A minibinder for 3-hydroxyacyl-CoA dehydrogenase, step by step

The target was 3-hydroxyacyl-CoA dehydrogenase from Enterobacteriaceae.

Target sequence: MMINVQTVAVIGSGTMGAGIAEVAASHGHQVLLYDISAEALTRAIDGIHARLNSRVTRGKLTAETCERTLKRLIPVTDIHALAAADLVIEAASERLEVKKALFAQLAEVCPPQTLLTTNTSSISITAIAAEVKILNVLRGCIFLTRHR

Starting binder sequence: SKEEKLKEIKEDLEATEEFIKFLEENPNNKENAFILDVIFYIIVVKAEKHIGEGVFDEGKEEPLFENPENIKLKKEVLKEVREELKKKIEELSQ

All structures and binding effects described here came from computation, not from measurement.

The first step, p.Asp37Phe, was a probable impairment, with a large predicted loss of binding. In the parent, meaning the best design so far, Asp37 of the binder's second helix lay against target His27 and hydrogen-bonded to it. With phenylalanine, the binder could not be placed reliably. A bulky ring unable to make that bond presumably suited the site poorly, and the parent was kept.

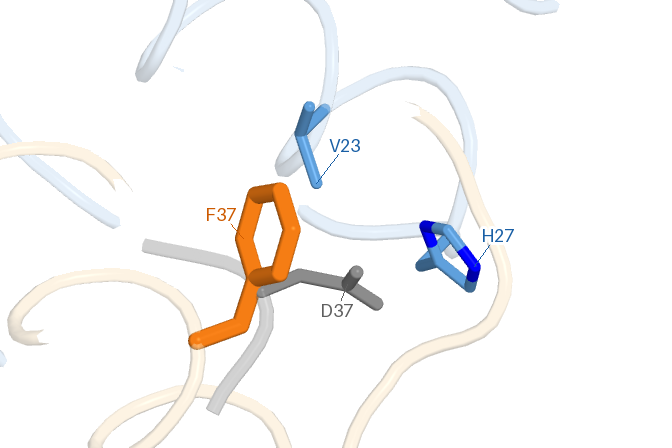
The p.Asp37Phe replacement, with the old side chain in gray, the new one in orange, and target Val23 and His27 in blue. Throughout, dashed lines are the polar contacts of just the one model drawn; the text follows the consensus of the predictions, so the two can differ.

The variant combining p.Phe22Met and p.Phe34His showed far poorer predicted binding and was dropped. Binder Phe22, in the first helix, had touched target Ile128, while Phe34, in the second, had nestled among target Val8, Ala24, His27, His29 and Leu87. No trustworthy arrangement emerged for the variant. Weaker hydrophobic packing was a plausible cause, although neither replacement could be blamed individually.

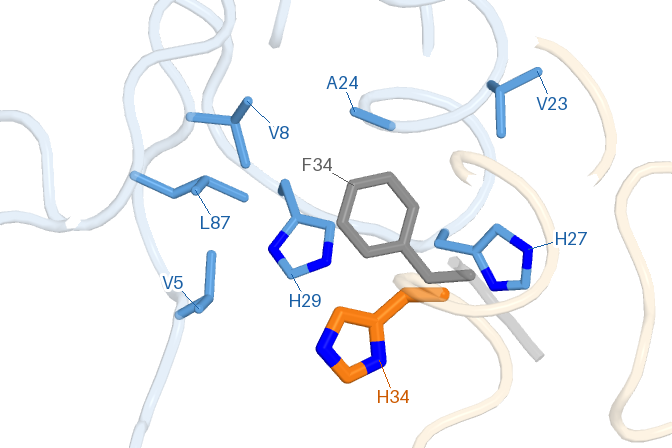
The p.Phe34His site, with target residues including Val8, Ala24, His27, His29 and Leu87.

In the p.Phe34Gln variant, the modelled association with the target was far weaker than in the parent, which stayed. This step changed position 34 alone and again left the binder without a dependable placement. Glutamine offers a flexible polar amide in place of a broad nonpolar face, so the pocket around target Val8 and Ala24 appeared to need hydrophobic bulk.

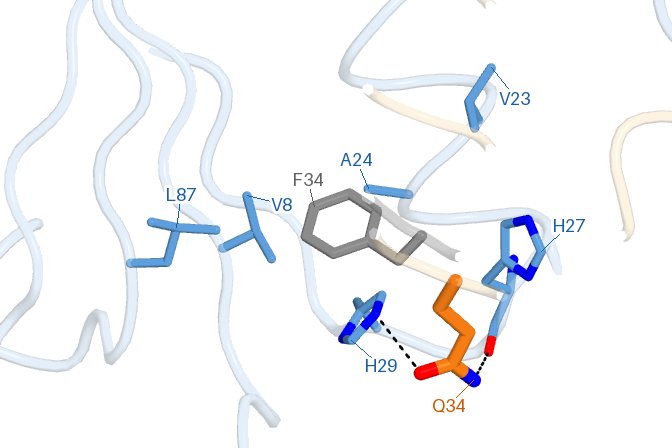
The p.Phe34Gln site amid target Val8, Val23, Ala24, His27, His29 and Leu87.

The p.Asp37Tyr replacement amounted to a severe downgrade to predicted binding and was discarded. Tyrosine can form hydrogen bonds, yet no credible complex took the place of the one in which binder Asp37 bonded to target His27. Both aromatic residues had now fared badly here, suggesting that a polar group had to sit on a short side chain.

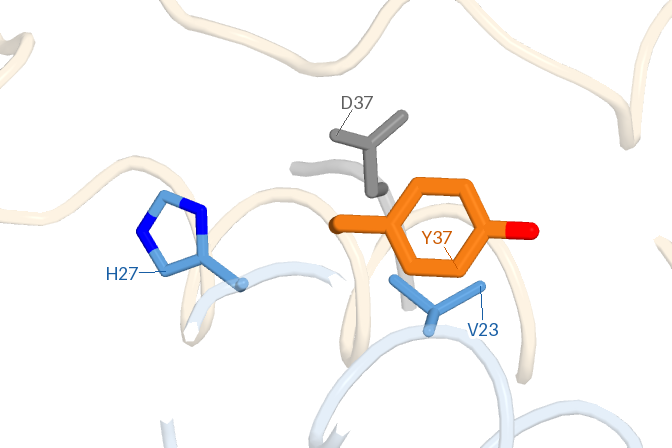
The p.Asp37Tyr site beside target Val23 and His27.

Next came p.Tyr41Asp, computed to be a major impairment and not retained. From the binder's second helix, Tyr41 had covered target Met16 and Gly19 and hydrogen-bonded to the backbone of Thr15. The binder shifted, and aspartate touched only target Gly19 and Val23. Glycine leaves room on a helix surface for a ring to lie flat, and a short, charged side chain probably filled that space poorly.

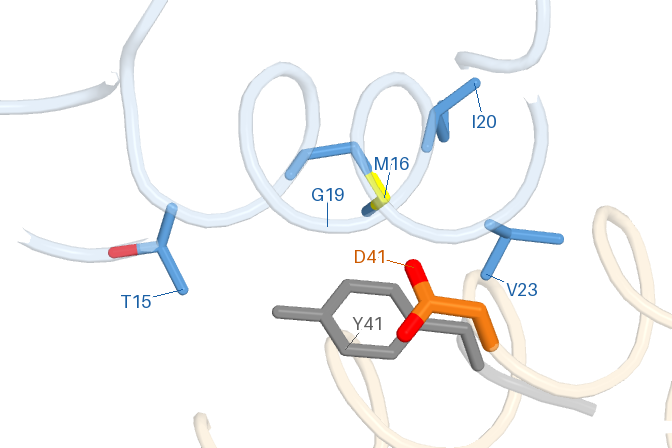
The p.Tyr41Asp site with target Thr15, Met16, Gly19, Ile20 and Val23.

The p.Ile42Tyr variant showed essentially unchanged predicted binding, so the parent stood. Ile42, in the binder's second helix, had rested on target Met16 and Ile20. Tyrosine kept Met16 and exchanged Ile20 for Asn119 as the binder moved. The site seemed able to accommodate a larger residue without rewarding it.

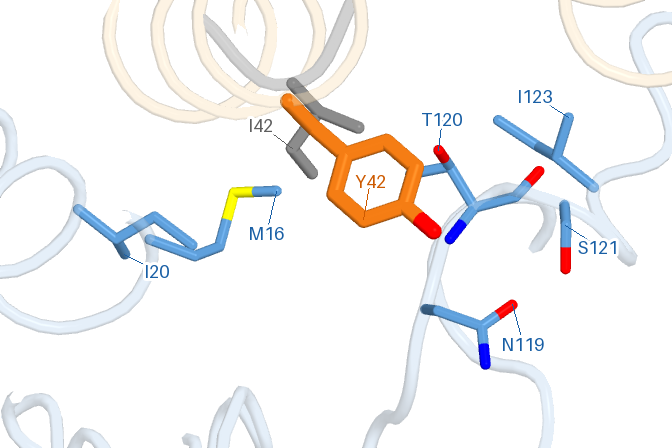
The p.Ile42Tyr site, with target residues including Met16, Ile20 and Asn119.

With p.Tyr41Asp and p.Lys87Glu together, the predicted hold on the target was weaker than in the parent, and both were set aside. Aspartate again traded the tyrosine's contacts for target Gly19 and Val23 alone. Binder position 87, in the fourth helix, made no lasting contact with either charge. The loss was milder than with p.Tyr41Asp by itself, a difference the contacts did not explain.

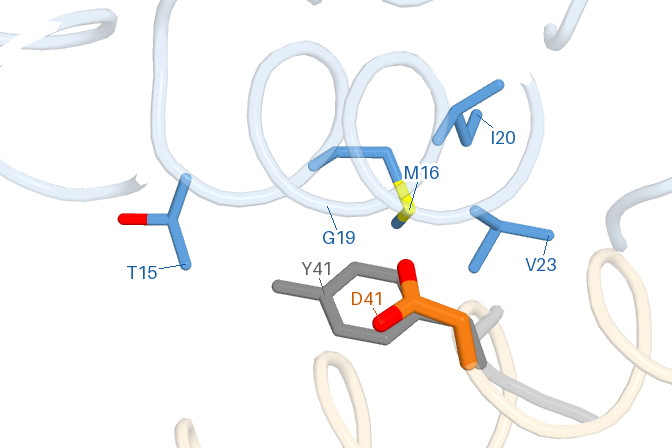
The p.Tyr41Asp site in the paired variant, with target Thr15, Met16, Gly19, Ile20 and Val23.

The pair p.Asn29Asp and p.Ile35Met could be thought of as an upgrade to predicted binding, and this variant became the parent. Binder position 29, in a loop, had no stable target partner before or after. In the second helix, position 35 left target Ile134 for Met2 and Cys141 as the binder resettled. Flexible methionine may have reached nonpolar surface that branched isoleucine could not, but neither replacement was tested alone.

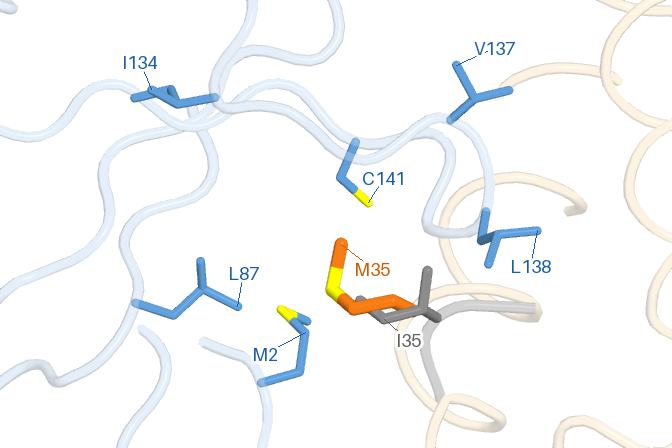
The p.Ile35Met site, with target residues including Met2, Ile134 and Cys141.

The p.Ile39Thr step was a probable improvement in modelled binding and was carried forward. Ile39, in the binder's second helix, had touched target Ile128 in the starting design but had no consistent partner in the current parent. Threonine only grazed target Val137 and Cys141, and the binder moved again. A smaller, more polar residue may have eased that adjustment, though such faint contacts hardly explained the gain.

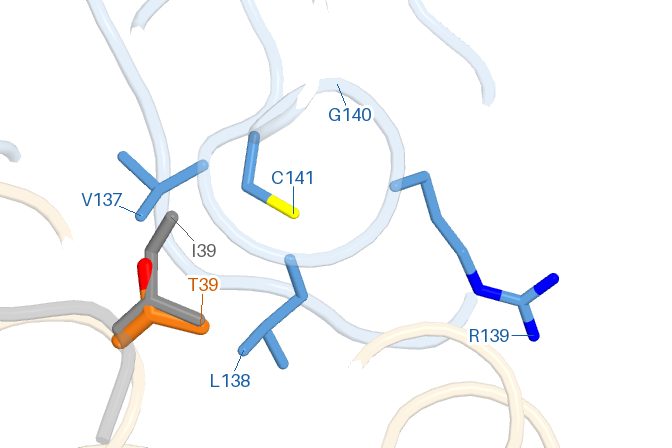
The p.Ile39Thr site near the target stretch from Val137 to Cys141.

The p.Pro63Val variant showed better predicted binding and became the parent. Pro63, in the binder's third helix, had brushed target His27, whereas valine had no persistent contact. As the binder shifted, its Glu61 gained a salt bridge to target Arg55, its Leu64 met target Val23, and its Phe65 met target Glu22, while its Phe34 lost target Leu87. Proline constrains the backbone and lacks an amide hydrogen, so removing it plausibly let the helix present neighbouring side chains more favorably.

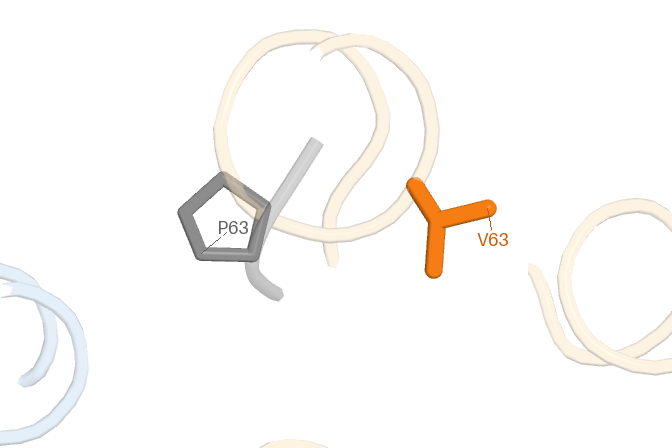
The p.Pro63Val site, with the earlier binder overlaid on the new placement and no target residue near enough to draw.

In the variant with p.Asp37Asn and p.Tyr41His, the computed association was about as strong as in the parent, which was kept. Asparagine preserved the hydrogen bond to target His27, suggesting that size and polarity mattered more than charge at binder position 37. Histidine, like tyrosine, lay over target Met16, Gly19 and Ile20, but bonded to the backbone of Met16 instead of Thr15. Binder Val45 also gained contact with target Thr15. Both replacements apparently conserved the useful chemistry.

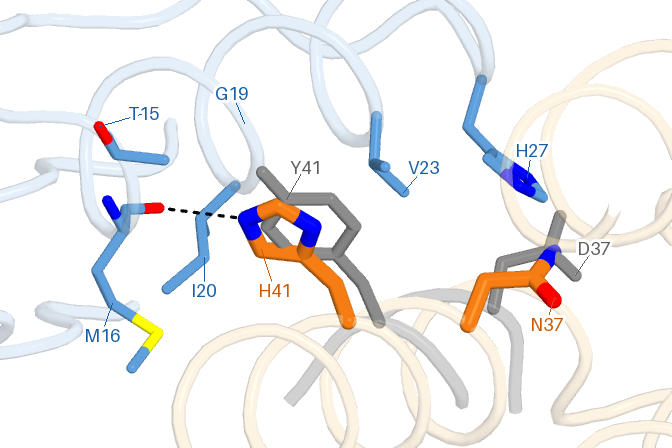
The p.Asp37Asn and p.Tyr41His sites with target Thr15, Met16, Gly19, Ile20, Val23 and His27.

The charge reversal p.Glu61Lys was best read as neutral for predicted binding and was not adopted. Glu61, in the binder's third helix, had formed salt bridges with target Arg55 and Arg58; lysine found no regular partner. The binder moved, and its Leu64 lost target Val23. However, its Glu11 gained a backbone hydrogen bond and its Glu14 a salt bridge, both with target Arg139, and its Phe22 reached target Thr145. These gains may have offset the losses.

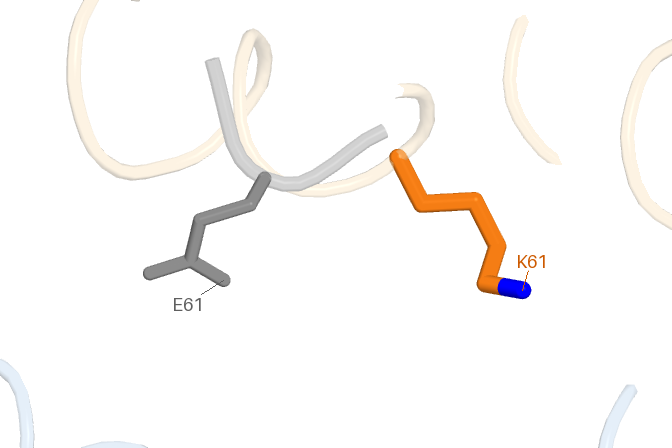
The p.Glu61Lys site, with the earlier binder superimposed on the new placement and no target residue within drawing range.

Together, p.Ile42Thr and p.Glu53Arg were a probable wash for predicted binding, leaving the parent in place. With a shift of the binder, Thr42 kept target Met16 and Asn119, exchanged Ile20 for Leu138, and added a hydrogen bond to Asn119. Binder loop position 53 engaged the target steadily in neither form. The new polar bond might have balanced the reduction in hydrophobic bulk.

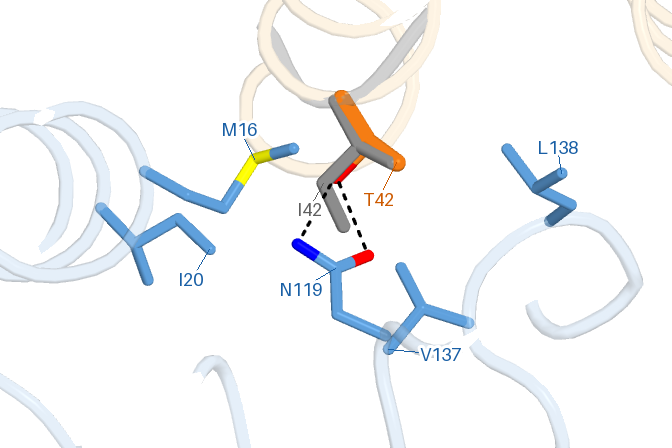
The p.Ile42Thr site with target Met16, Ile20, Asn119, Val137 and Leu138.

The variant carrying p.Leu64Lys and p.Phe65Val showed much poorer predicted binding and was rejected. In the binder's third helix, Leu64 had contacted target Val23, and Phe65 had spread across target Glu22, Val23, Ser26 and Arg55. Lysine formed a salt bridge with target Glu22 but approached the similarly charged Arg51, while valine scarcely reached Arg55. The binder shifted, its Phe34 losing target Val23 and its Glu66 losing target Arg58 and Lys60. Lost packing and charge repulsion probably outweighed the new bridge.

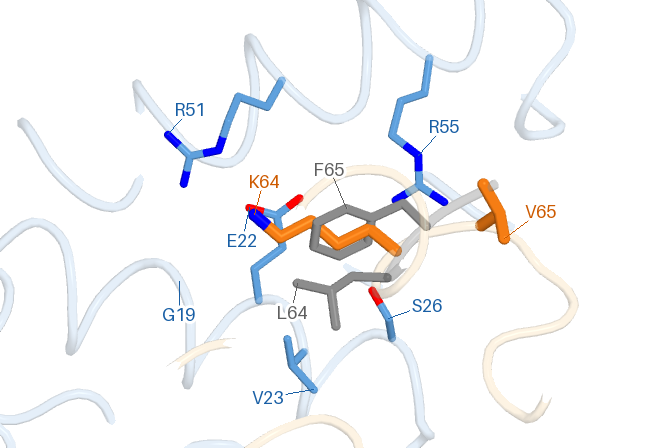
The p.Leu64Lys and p.Phe65Val sites, with target residues including Glu22, Val23, Arg51 and Arg55.

In the p.Glu31Asp variant, binding was expected to be about as strong as in the parent, which remained. This binder loop residue only skimmed target Met2 in either form. Shortening a peripheral side chain while preserving its charge seemingly changed little.

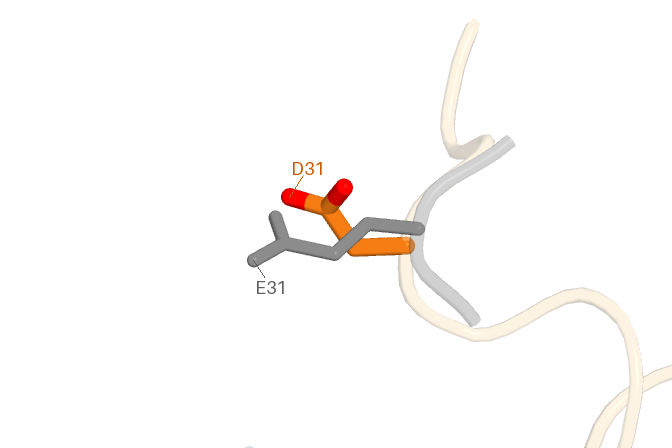
The p.Glu31Asp site, with no target residue close enough to appear.

The p.Phe65Leu replacement counted as a downgrade to predicted binding and was not kept. Leucine retained target Arg55 but gave up Glu22, Val23 and Ser26, and binder Glu61 no longer lay against Arg55. As with valine earlier, a smaller aliphatic residue covered less of this target helix. The site appeared to need the ring's breadth as well as its hydrophobicity.

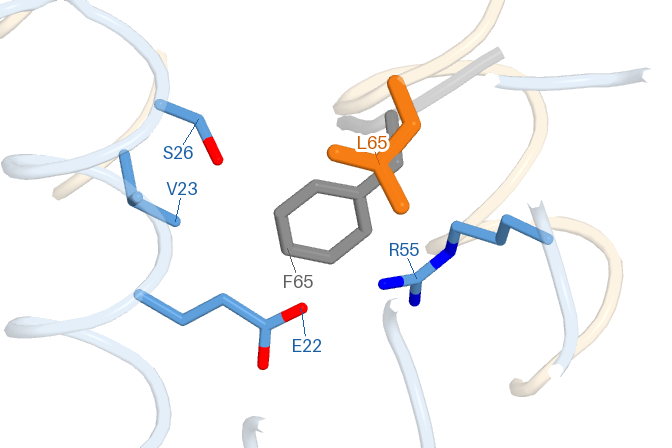
The p.Phe65Leu site with target Glu22, Val23, Ser26 and Arg55.

Combining p.Phe19Leu and p.Val38Met was a probable wash in computed binding, and neither was carried forward. Binder position 19, in the first helix, had no sustained target contact either way. In the second helix, Met38 kept valine's contact with target Ile20 and extended to Ile89, while a shift brought binder Ile42 against target Leu138. The extra packing brought no evident benefit, perhaps because immobilizing a flexible side chain has its own cost.

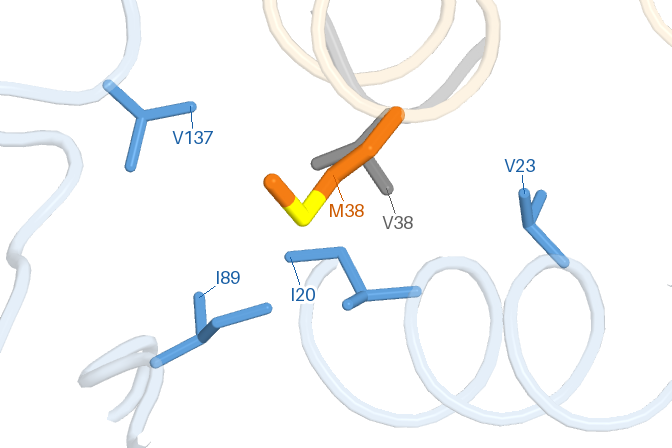
The p.Val38Met site with target Ile20, Val23, Ile89 and Val137.

The best design overall carried p.Asn29Asp, p.Ile35Met, p.Ile39Thr and p.Pro63Val. Its predicted binding was far better than that of the starting design, and its interface was modelled with confidence.

Final binder sequence: SKEEKLKEIKEDLEATEEFIKFLEENPNDKENAFMLDVTFYIIVVKAEKHIGEGVFDEGKEEVLFENPENIKLKKEVLKEVREELKKKIEELSQ

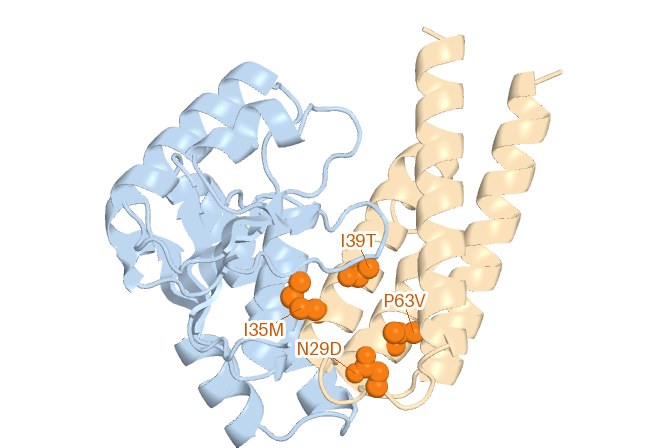
The whole final complex, with the target in pale blue, the binder in pale orange, and side chains that differ from the start as orange spheres.

The predictions favored a binder whose second helix laid hydrophobic side chains along the target helix containing Met16, Ile20 and Val23. They supported phenylalanine at binder position 34, a short hydrogen-bonding residue at 37 facing target His27, and a ring at 41 able to cover target Gly19 and bond to nearby backbone. Binder positions 38 and 42 seemed more permissive. Binder Met35, introduced alongside Asp29, ended against target Met2 and Ile142, and threonine was preferred to isoleucine at 39. Farther along, binder Lys46 bonded to the backbone of target Asn119 and binder Lys49 paired with target Glu94, though neither was varied.

In the binder's third helix, the predictions favored valine over proline at 63 and a broad aromatic residue at 65, with Leu64 beside it on target Val23. Binder Glu61 and Glu66 complemented the target's basic patch at Arg55, Arg58 and Lys60, although Glu61 could be exchanged without a clear predicted cost. The changes to avoid, by these predictions, were polar residues at binder position 34, bulky rings at 37, aspartate at 41, and smaller aliphatic residues at 65, especially valine combined with lysine at 64.